Researcher: An exposed leucine sits in a loop of our target, an FHA domain-containing protein from Spirochaetota, offering a hydrophobic foothold among polar neighbours. The binder is a nanobody, numbered sequentially along its chain.

The target sequence is: MSKEFKFPDNVFLEIAKGSGTGKKFPLTEKSMSIGRAQDCTVTIESEFISRRHAQIVFRCGHFTIIDLASRNKTKVNGHSHLEKNLKHLDIIAIGDTELVFNWPDQESYTREYLSPDEKNPH

The starting nanobody is: QVQLVESGGGLVQTGDSLRLSCAASGRTFSINIMGWFRQAPGKERELVAAINWRAGNTYYADFAKGRFTISRDNAKNMLYLRMSSLKPEDTAVYYCAARTFTAEGGKLLLEDYWGQGTQVTVSS

The predicted pose of the binder on its target:
């Protein structure tokens, strides 16, 4: 049987450094874009951020940040990634901006919906 | 819409170098990222290296840093992986991959395309 992953509540990004510090972006869709372009879900005004810089997708019980071929890369906790499954309080750096990923109930969600193998997907 | 064909795999000795090639065809104008993945028997497919197709900046797995070099030739739609100081643990099927981003209805759709793979075997 296929396993269904309920979309979690109370997940958001918060700007912790750069323009718009303190602004929060609820993650309420399975796919949400980040960039300088005004039609991105998370719009950040910075010349150091690509028009479409990154995308966050929810799949298989994880939020994954995906770099969209950005000029300045997408970093999680100081390291560049093409894709990275996010953990609560991970710091996402794009250009001159840092965003904190917030999923306070992630441990409870993981215990309820993920097997040991799914907690560490490859 | 994008086809990828790898070449250059084979049997080599520990310490040898090898260059893999990947020819991209089809709707190549839509390619945003290309990369190499590998899969050893009984293991999951893992990233080796990737490159931003237009800007040229690169990403490497930890095991590849210092030993492998990814490069591209946009004019020929070719992706390369130069592997040096090969070890038996590098034995795997190596896959070329391309990722495209397509706007549809105001949302970005990501699609991944994979080649057939090329075997690299490193004997001790």
């Amino acid at each position: 049987m296929s396993k269904e992953f309920k979309f979690p509540d109370n997940v958001f990004l918060e700007i912790a450094k750069g323009s718009g510090t303190g602004k929060k972006f609820p993650l309420t869709e399975k796919s949400m874009s980040i960039g300088r372009a005004q039609d991105c879900t998370v719009t950040i005004e910075s010349e150091f951020i690509s028009r479409r810089h990154a995308q966050i997708v929810f799949r298989c019980g994880h939020f994954t940040i995906i770099d969209l071929a950005s000029r300045n890369k997408t970093k999680v906790n100081g390291h560049s990634h093409l894709e990275k499954n996010l953990k609560h309080l991970d710091i996402i750096a794009i250009g001159d901006t840092e965003l904190v990923f917030n999923w306070p109930d992630q441990e409870s969600y993981t215990r309820e919906y993920l097997s040991p193998d799914e907690k560490n997907p490859h | 819409q994008v086809q990828l064909v790898e070449s250059g795999g084979g049997l080599v000795q520990t310490g040898d170098s090898l260059r893999l090639s990947c020819a991209a065809s089809g709707r190549t104008f839509s390619i945003n990222i290309m990369g190499w993945f590998r899969q050893a028997p009984g293991k999951e497919r893992e990233l080796v290296a990737a490159i931003n197709w237009r800007a040229g900046n690169t990403y490497y797995a930890d095991f590849a840093k210092g030993r492998f070099t990814i490069s591209r030739d946009n004019a020929k739609n070719m992706l390369y992986l130069r592997m040096s100081s090969l070890k038996p643990e590098d034995t795997a099927v190596y896959y070329c991959a391309a990722r495209t981003f397509t706007a549809e209805g105001g949302k970005l759709l990501l699609e991944d395309y994979w080649g057939q793979g090329t075997q690299v075997t490193v004997s001790s």

Modeller: That leucine is the target's Leu68. All structures and binding outcomes here are computed, not measured. Every replacement is in the binder, and each mutant is compared with the parent, the best design so far.

Researcher: What happens to affinity when Phe101Leu and Leu108Gln are introduced into CDR3?

Modeller: Predicted affinity falls. In the parent both residues pack against the target's Leu68, while Leu108 also touches its Arg52 and makes a backbone hydrogen bond to its Gln55. The mutant has no reliable pose. A polar glutamine may suit this patch poorly, but the two effects cannot be separated.

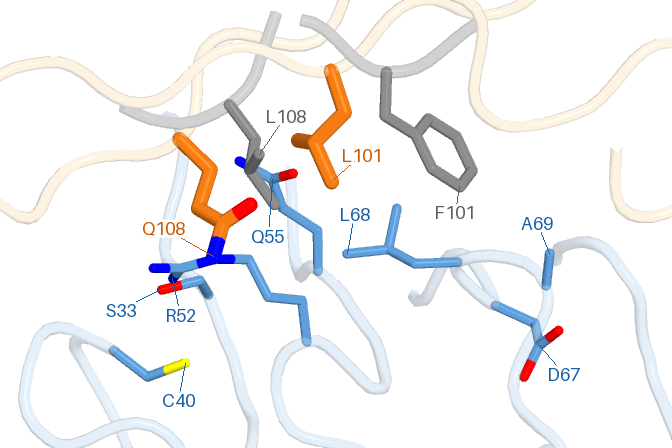
Leu108Gln and Phe101Leu near target Arg52, Gln55 and Leu68, with old side chains gray, new ones orange and target residues blue. Only one of the repeated predictions is pictured each time, with dashes for its possible hydrogen bonds; the discussion ignores those that don't recur across predictions.

Researcher: Would you expect Ala50Tyr with Asn57Leu, in CDR2, to destabilise the complex?

Modeller: Yes, it is likely destabilised. Ala50 rests against the target's Leu82, and Asn57 only grazes its Ser70, Arg71 and Lys73. No dependable binding mode emerges, perhaps because tyrosine needs far more room than alanine.

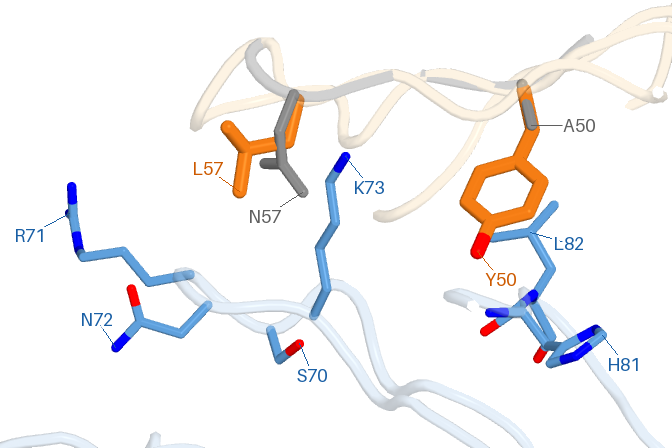
Asn57Leu and Ala50Tyr, overlaid on the parent's pose, near target Lys73 and Leu82.

Researcher: With Ala50Leu, Asn57Ala and Leu108Pro, would the binder hold on more firmly?

Modeller: No, less firmly, by prediction, and its placement is uncertain. Leucine again adds bulk beside the target's Leu82, alanine removes a polar group, and proline constrains a backbone that hydrogen bonds to the target's Gln55. Any could contribute.

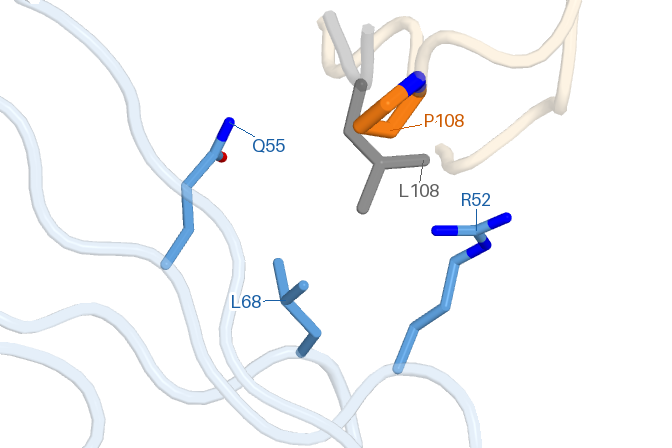
Leu108Pro, overlaid on the parent's pose, near target Arg52, Gln55 and Leu68.

Researcher: Is the Tyr59Met mutant better, worse or the same as the parent?

Modeller: Worse, in the prediction. This CDR2 tyrosine hydrogen bonds to the target's Asp67 and lies against its Lys73, Ser80 and Leu82. Methionine alone leaves the complex without a trustworthy pose, suggesting that a flexible chain cannot stand in for a broad, rigid ring.

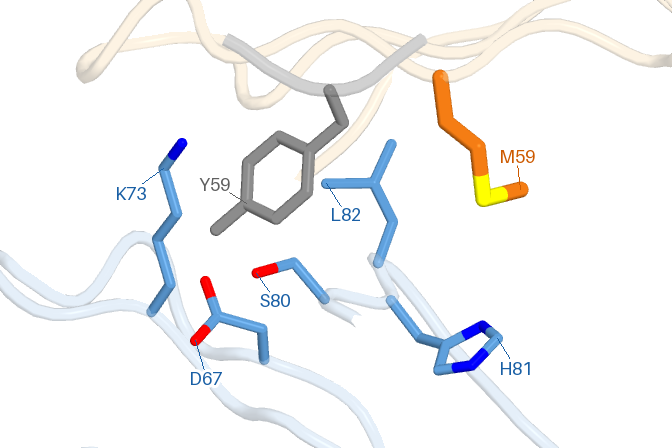
Tyr59Met near target Asp67, Lys73, Ser80 and Leu82.

Researcher: What does Leu108Ile do to affinity?

Modeller: Predicted affinity rises sharply, and this becomes the parent. Isoleucine keeps the contact with the target's Leu68 and packs against its Gln55. The Arg52 contact and backbone hydrogen bond drop out, as does a salt bridge from binder Lys107 to target Glu29. These contacts do not explain so large a gain, though branching nearer the backbone might steady CDR3.

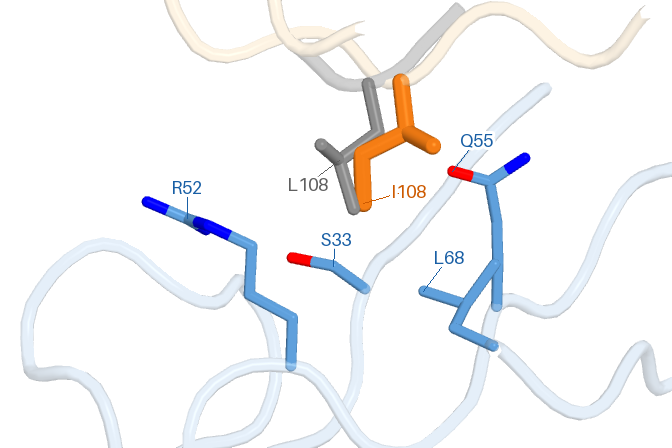
Leu108Ile near target Arg52, Gln55 and Leu68.

Researcher: Would Ala103Ile, also in CDR3, destabilise the complex?

Modeller: Yes, it is likely destabilised. Alanine has no consistent target contact, whereas isoleucine reaches the target's Arg52, and binder Leu110 picks up target Leu68. The added contacts leave the decline unexplained.

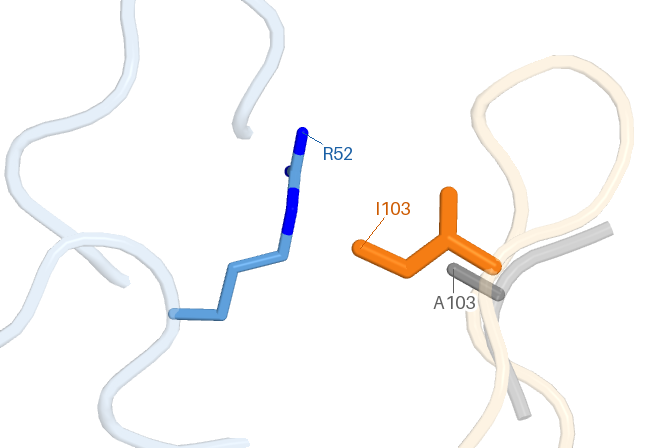
Ala103Ile beside target Arg52.

Researcher: Would Arg99Thr and Phe101Ile give a firmer hold?

Modeller: No, the modelled hold is much weaker, with no settled pose. In the parent's CDR3, Arg99 forms a salt bridge with the target's Glu83, and Phe101 covers its Leu68 and Ala69. Short, neutral threonine cannot make that bridge, a plausible cause, although isoleucine may also fit badly.

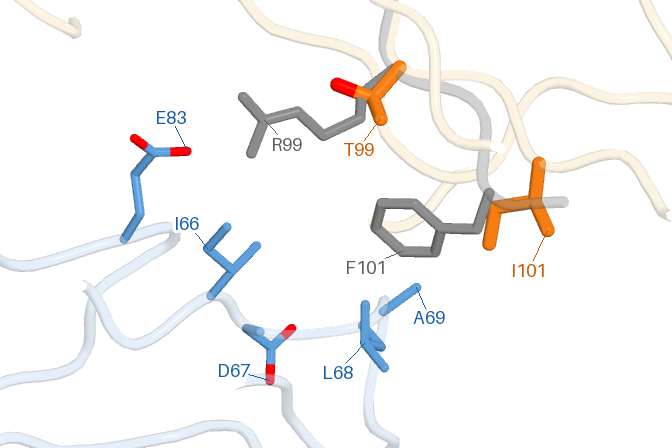
Phe101Ile and Arg99Thr, overlaid on the parent's pose, near target Leu68, Ala69 and Glu83.

Researcher: How does Phe101Lys with Leu110Asp compare with the parent?

Modeller: It is predicted to be far worse, and cannot be placed with confidence. Phe101 covers the target's Leu68 and Ala69, while Leu110, also in CDR3, meets its Ile66. Burying charges against these nonpolar side chains would mean shedding water with little in return.

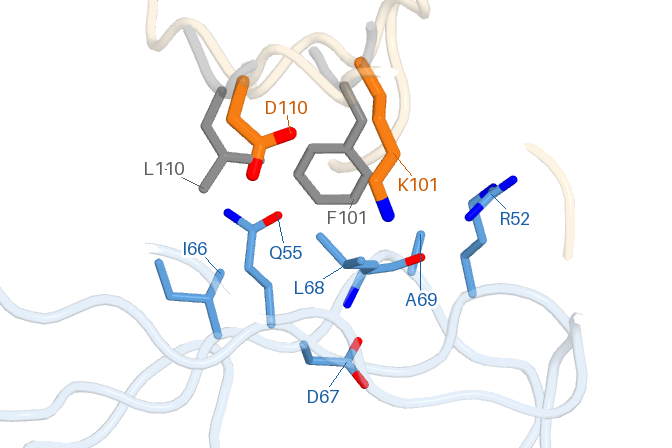
Leu110Asp and Phe101Lys, overlaid on the parent's pose, near target Ile66, Leu68 and Ala69.

Researcher: What happens to affinity with Phe101Tyr?

Modeller: Predicted affinity holds about steady, so the parent stays. The ring still meets the target's Leu68 but no longer its Ala69, and binder Asn57 gains packing against target Lys73. The hydroxyl seems tolerated without finding a partner.

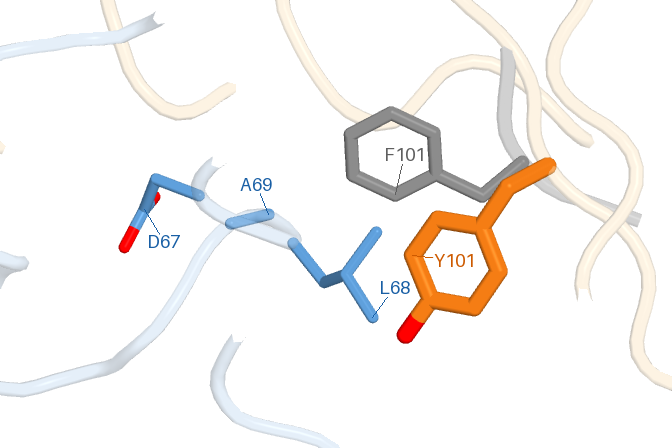
Phe101Tyr near target Leu68 and Ala69.

Researcher: Would you expect Asn57Phe and Arg99Gly to destabilise the complex?

Modeller: Yes, it is likely destabilised severely, and no clear pose remains. Glycine cannot bridge to the target's Glu83 and may loosen CDR3. Phenylalanine meanwhile brings a large nonpolar ring to where asparagine only brushes the target's polar Ser70, Arg71 and Lys73. Either could be costly.

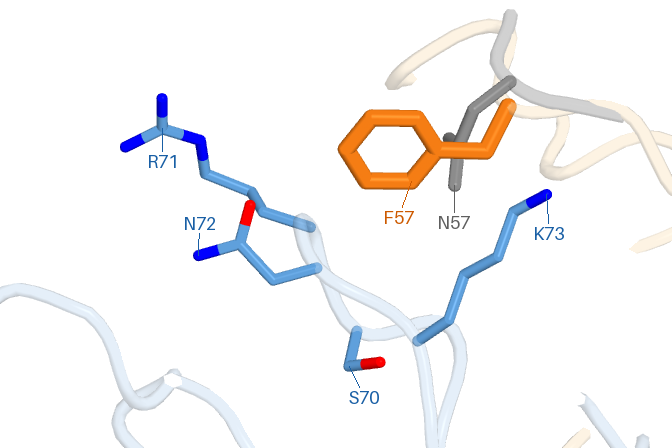
Asn57Phe, overlaid on the parent's pose, near target Ser70, Arg71 and Lys73.

Researcher: With Asn52Glu, Thr102Val and Ile108Leu, would the binder grip more firmly?

Modeller: No, far less firmly in the prediction, which finds no convincing pose. The binder's Asn52, in CDR2, hydrogen bonds to the backbone of target Ala69, and glutamate cannot donate such a bond. Thr102 has no stable contact. Restoring leucine against the target's Gln55 and Leu68 undoes the earlier gain, which probably explains part of the loss.

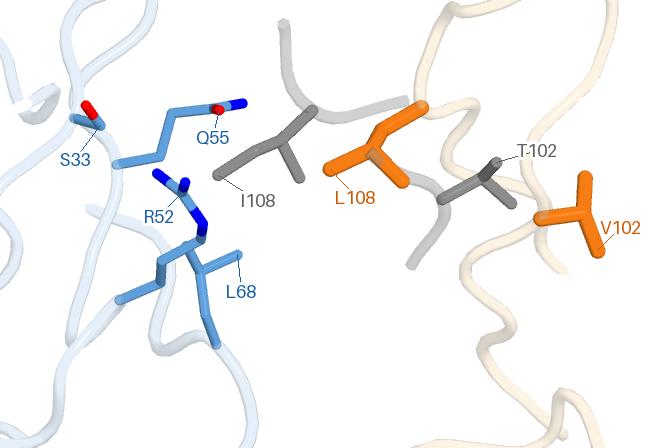
Ile108Leu and Thr102Val, overlaid on the parent's pose, near target Gln55 and Leu68.

Researcher: Is the mutant with Ala50Phe, Asn52Gln and Tyr59Arg better, worse or the same?

Modeller: Far worse, as computed, with its position unresolved. Phenylalanine may crowd the target's Leu82, glutamine lengthens the side chain bonded to its Ala69 backbone, and arginine swaps a ring for a positive charge beside its Lys73. The blame cannot be divided.

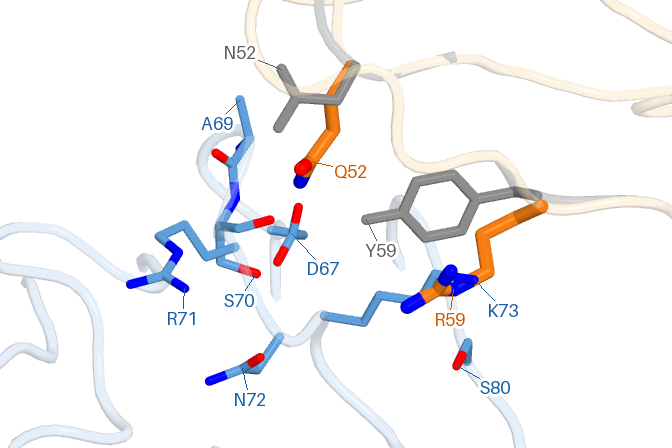
Tyr59Arg and Asn52Gln, overlaid on the parent's pose, near target Asp67, Ala69 and Lys73.

Researcher: How does affinity respond to Ile33Asn and Tyr59Glu?

Modeller: Predicted affinity falls steeply, and the pose is unreliable. The binder's Ile33, in CDR1, packs against the target's Ala69 and Leu82, and Tyr59 shares that leucine. Making both polar probably strips its hydrophobic cover, while glutamate may repel the target's Asp67.

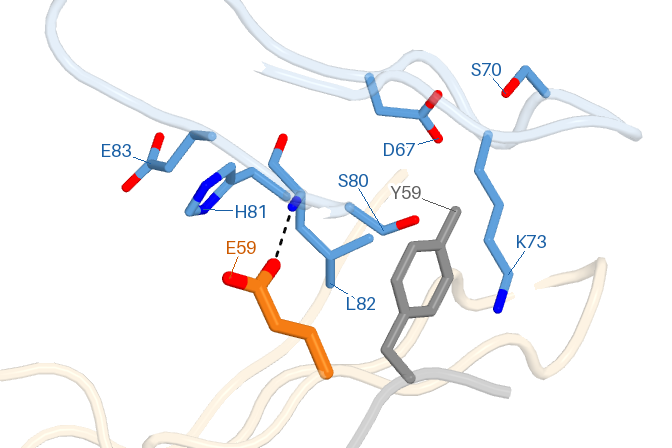
Tyr59Glu near target Asp67, Lys73 and Leu82.

Researcher: Would Ala55Asn together with Ala103Ile destabilise the complex?

Modeller: No, it is likely stabilised, and both carry forward. Neither alanine has a lasting contact. The binder's new Asn55, in CDR2, skims the target's Ser70 and Arg71, Ile103 meets its Arg52, and binder Asn57 gains packing on its Lys73. Since Ala103Ile alone does worse, Asn55 makes the difference here, perhaps by suiting that polar loop. Whether it needs Ile103 is unknown.

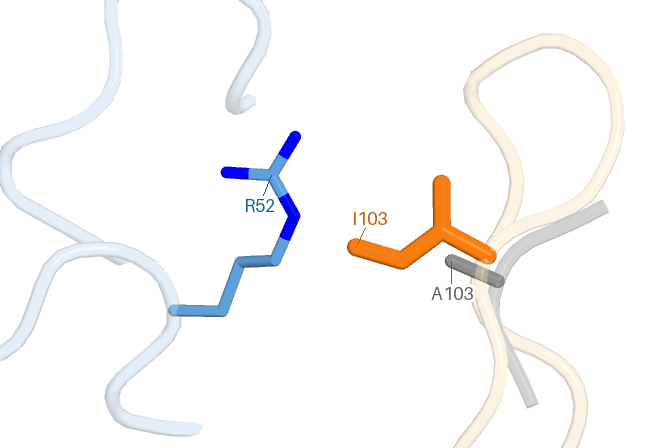
Ala103Ile beside target Arg52.

Researcher: Would Thr58Ile, Tyr59Asn and Arg99Lys tighten the hold?

Modeller: No, the expected hold is far weaker, with no credible pose. Thr58 bonds to the target's Lys73 through its backbone, which isoleucine could in principle preserve. However, asparagine gives up the ring against the target's Leu82, and lysine keeps the charge facing its Glu83 but has less reach. Their separate costs are unknown.

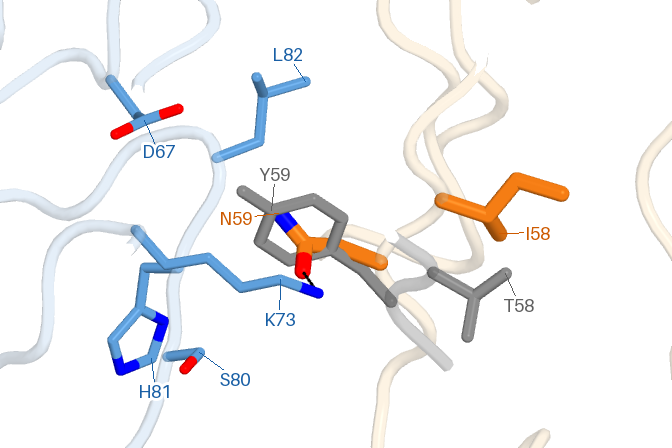
Tyr59Asn and Thr58Ile near target Asp67, Lys73 and Leu82.

Researcher: Is the combination of Asn52Ser, Tyr59Trp and Leu109Ile better, worse or the same?

Modeller: Better, by prediction, and all three enter the parent. Tryptophan loses the hydrogen bond to the target's Asp67 but spreads over its Lys73, Ser80, His81 and Leu82. Serine gives up asparagine's bonds to the backbone of target Ala69 and Ser70, while binder Asn55 and Asn57 now bond to that Ser70 backbone.

In CDR3, position 109 has no steady contact either way, Phe101 gains target Arg52, and Ile108 loses target Leu68. The wider ring and rearranged bonds may both help, but no replacement is isolated.

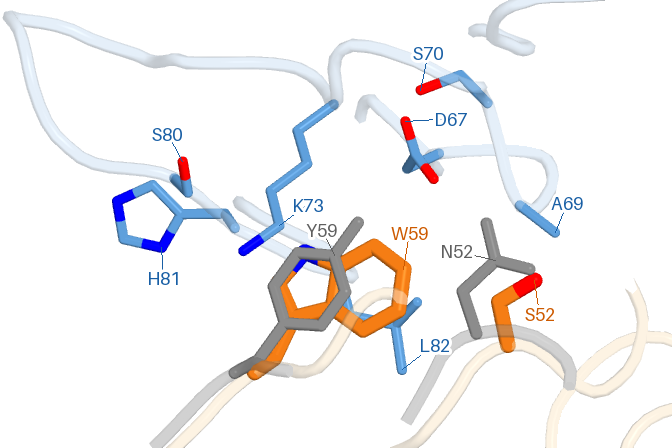
Tyr59Trp and Asn52Ser near target Ala69, Ser70, His81 and Leu82.

Researcher: What happens to affinity with Trp59Phe and Ile108Gln?

Modeller: Predicted affinity falls. Phenylalanine touches the same target residues as tryptophan, with a smaller ring. Glutamine trades isoleucine's packing and backbone bond with target Gln55 for a hydrogen bond to target Ser33, and binder Ser52 settles against target Ala69. The new bond may not repay the lost packing, though either replacement could be responsible.

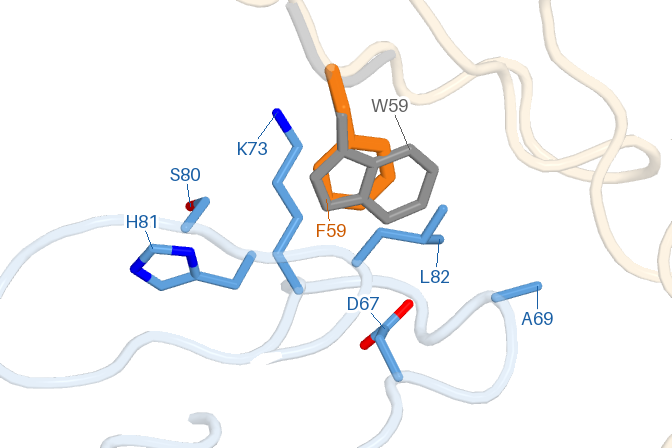
Trp59Phe near target Lys73, Ser80, His81 and Leu82.

Researcher: Would you expect Asn32Thr with Phe101Leu to destabilise the complex?

Modeller: No, it is likely stabilised, and both are kept. In CDR1, Asn32 grazes the target's Leu68 and Ala69, and threonine only Ala69. Leu101 retains the packing on target Leu68 but loses target Arg52. The contacts do not account for the gain, but leucine is evidently acceptable here, which casts more suspicion on Leu108Gln in the first mutant.

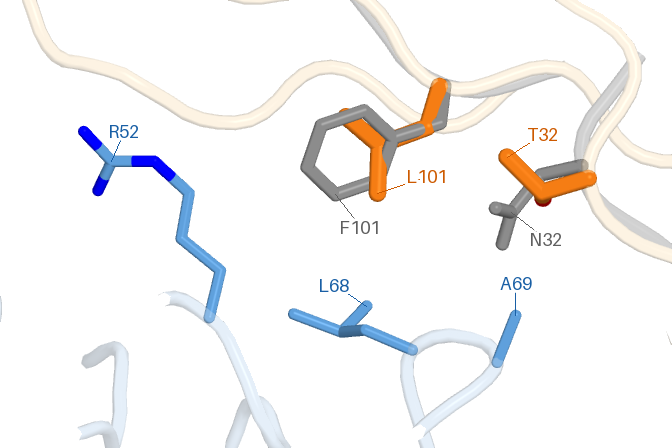
Phe101Leu and Asn32Thr near target Arg52, Leu68 and Ala69.

Researcher: Which design comes out best overall?

Modeller: That last mutant, which has a confidently modelled interface and is predicted to bind far better than the start. It carries Asn32Thr, Asn52Ser, Ala55Asn, Tyr59Trp, Phe101Leu, Ala103Ile, Leu108Ile and Leu109Ile.

Its sequence is: QVQLVESGGGLVQTGDSLRLSCAASGRTFSITIMGWFRQAPGKERELVAAISWRNGNTWYADFAKGRFTISRDNAKNMLYLRMSSLKPEDTAVYYCAARTLTIEGGKIILEDYWGQGTQVTVSS

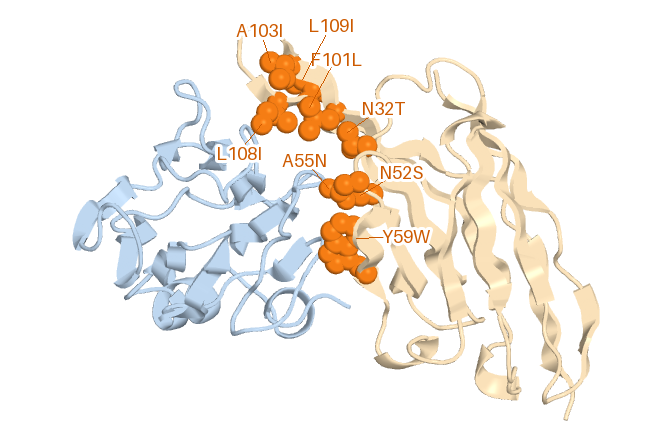
The final complex, with the target pale blue, the binder pale orange and side chains differing from the start as orange spheres.

Researcher: What does this target want from a binder?

Modeller: The predictions favor hydrophobic cover for two patches. In CDR3, Leu101 and Leu110 meet the target's Leu68 and Ile66, with Ile103 against its Arg52 and Ile108 against its Arg52 and Gln55. Isoleucine at binder position 108 is the clearest single gain. Around the target's Leu82, they favor binder Ile33, a small residue at 50 and an aromatic ring at 59, tryptophan in the best design.

Polar contacts complete the interface: binder Asn55 and Asn57 bond to the backbone of the target's Ser70 loop, the backbone of binder Thr58 to target Lys73, and binder Arg99 bridges to target Glu83.

The predictions argue against losing the ring at 59 and, from combined replacements only, against bulk at 50, replacing Arg99, or putting charged side chains or polar amides on either hydrophobic patch. They also warn that an extra contact does not by itself mean better binding.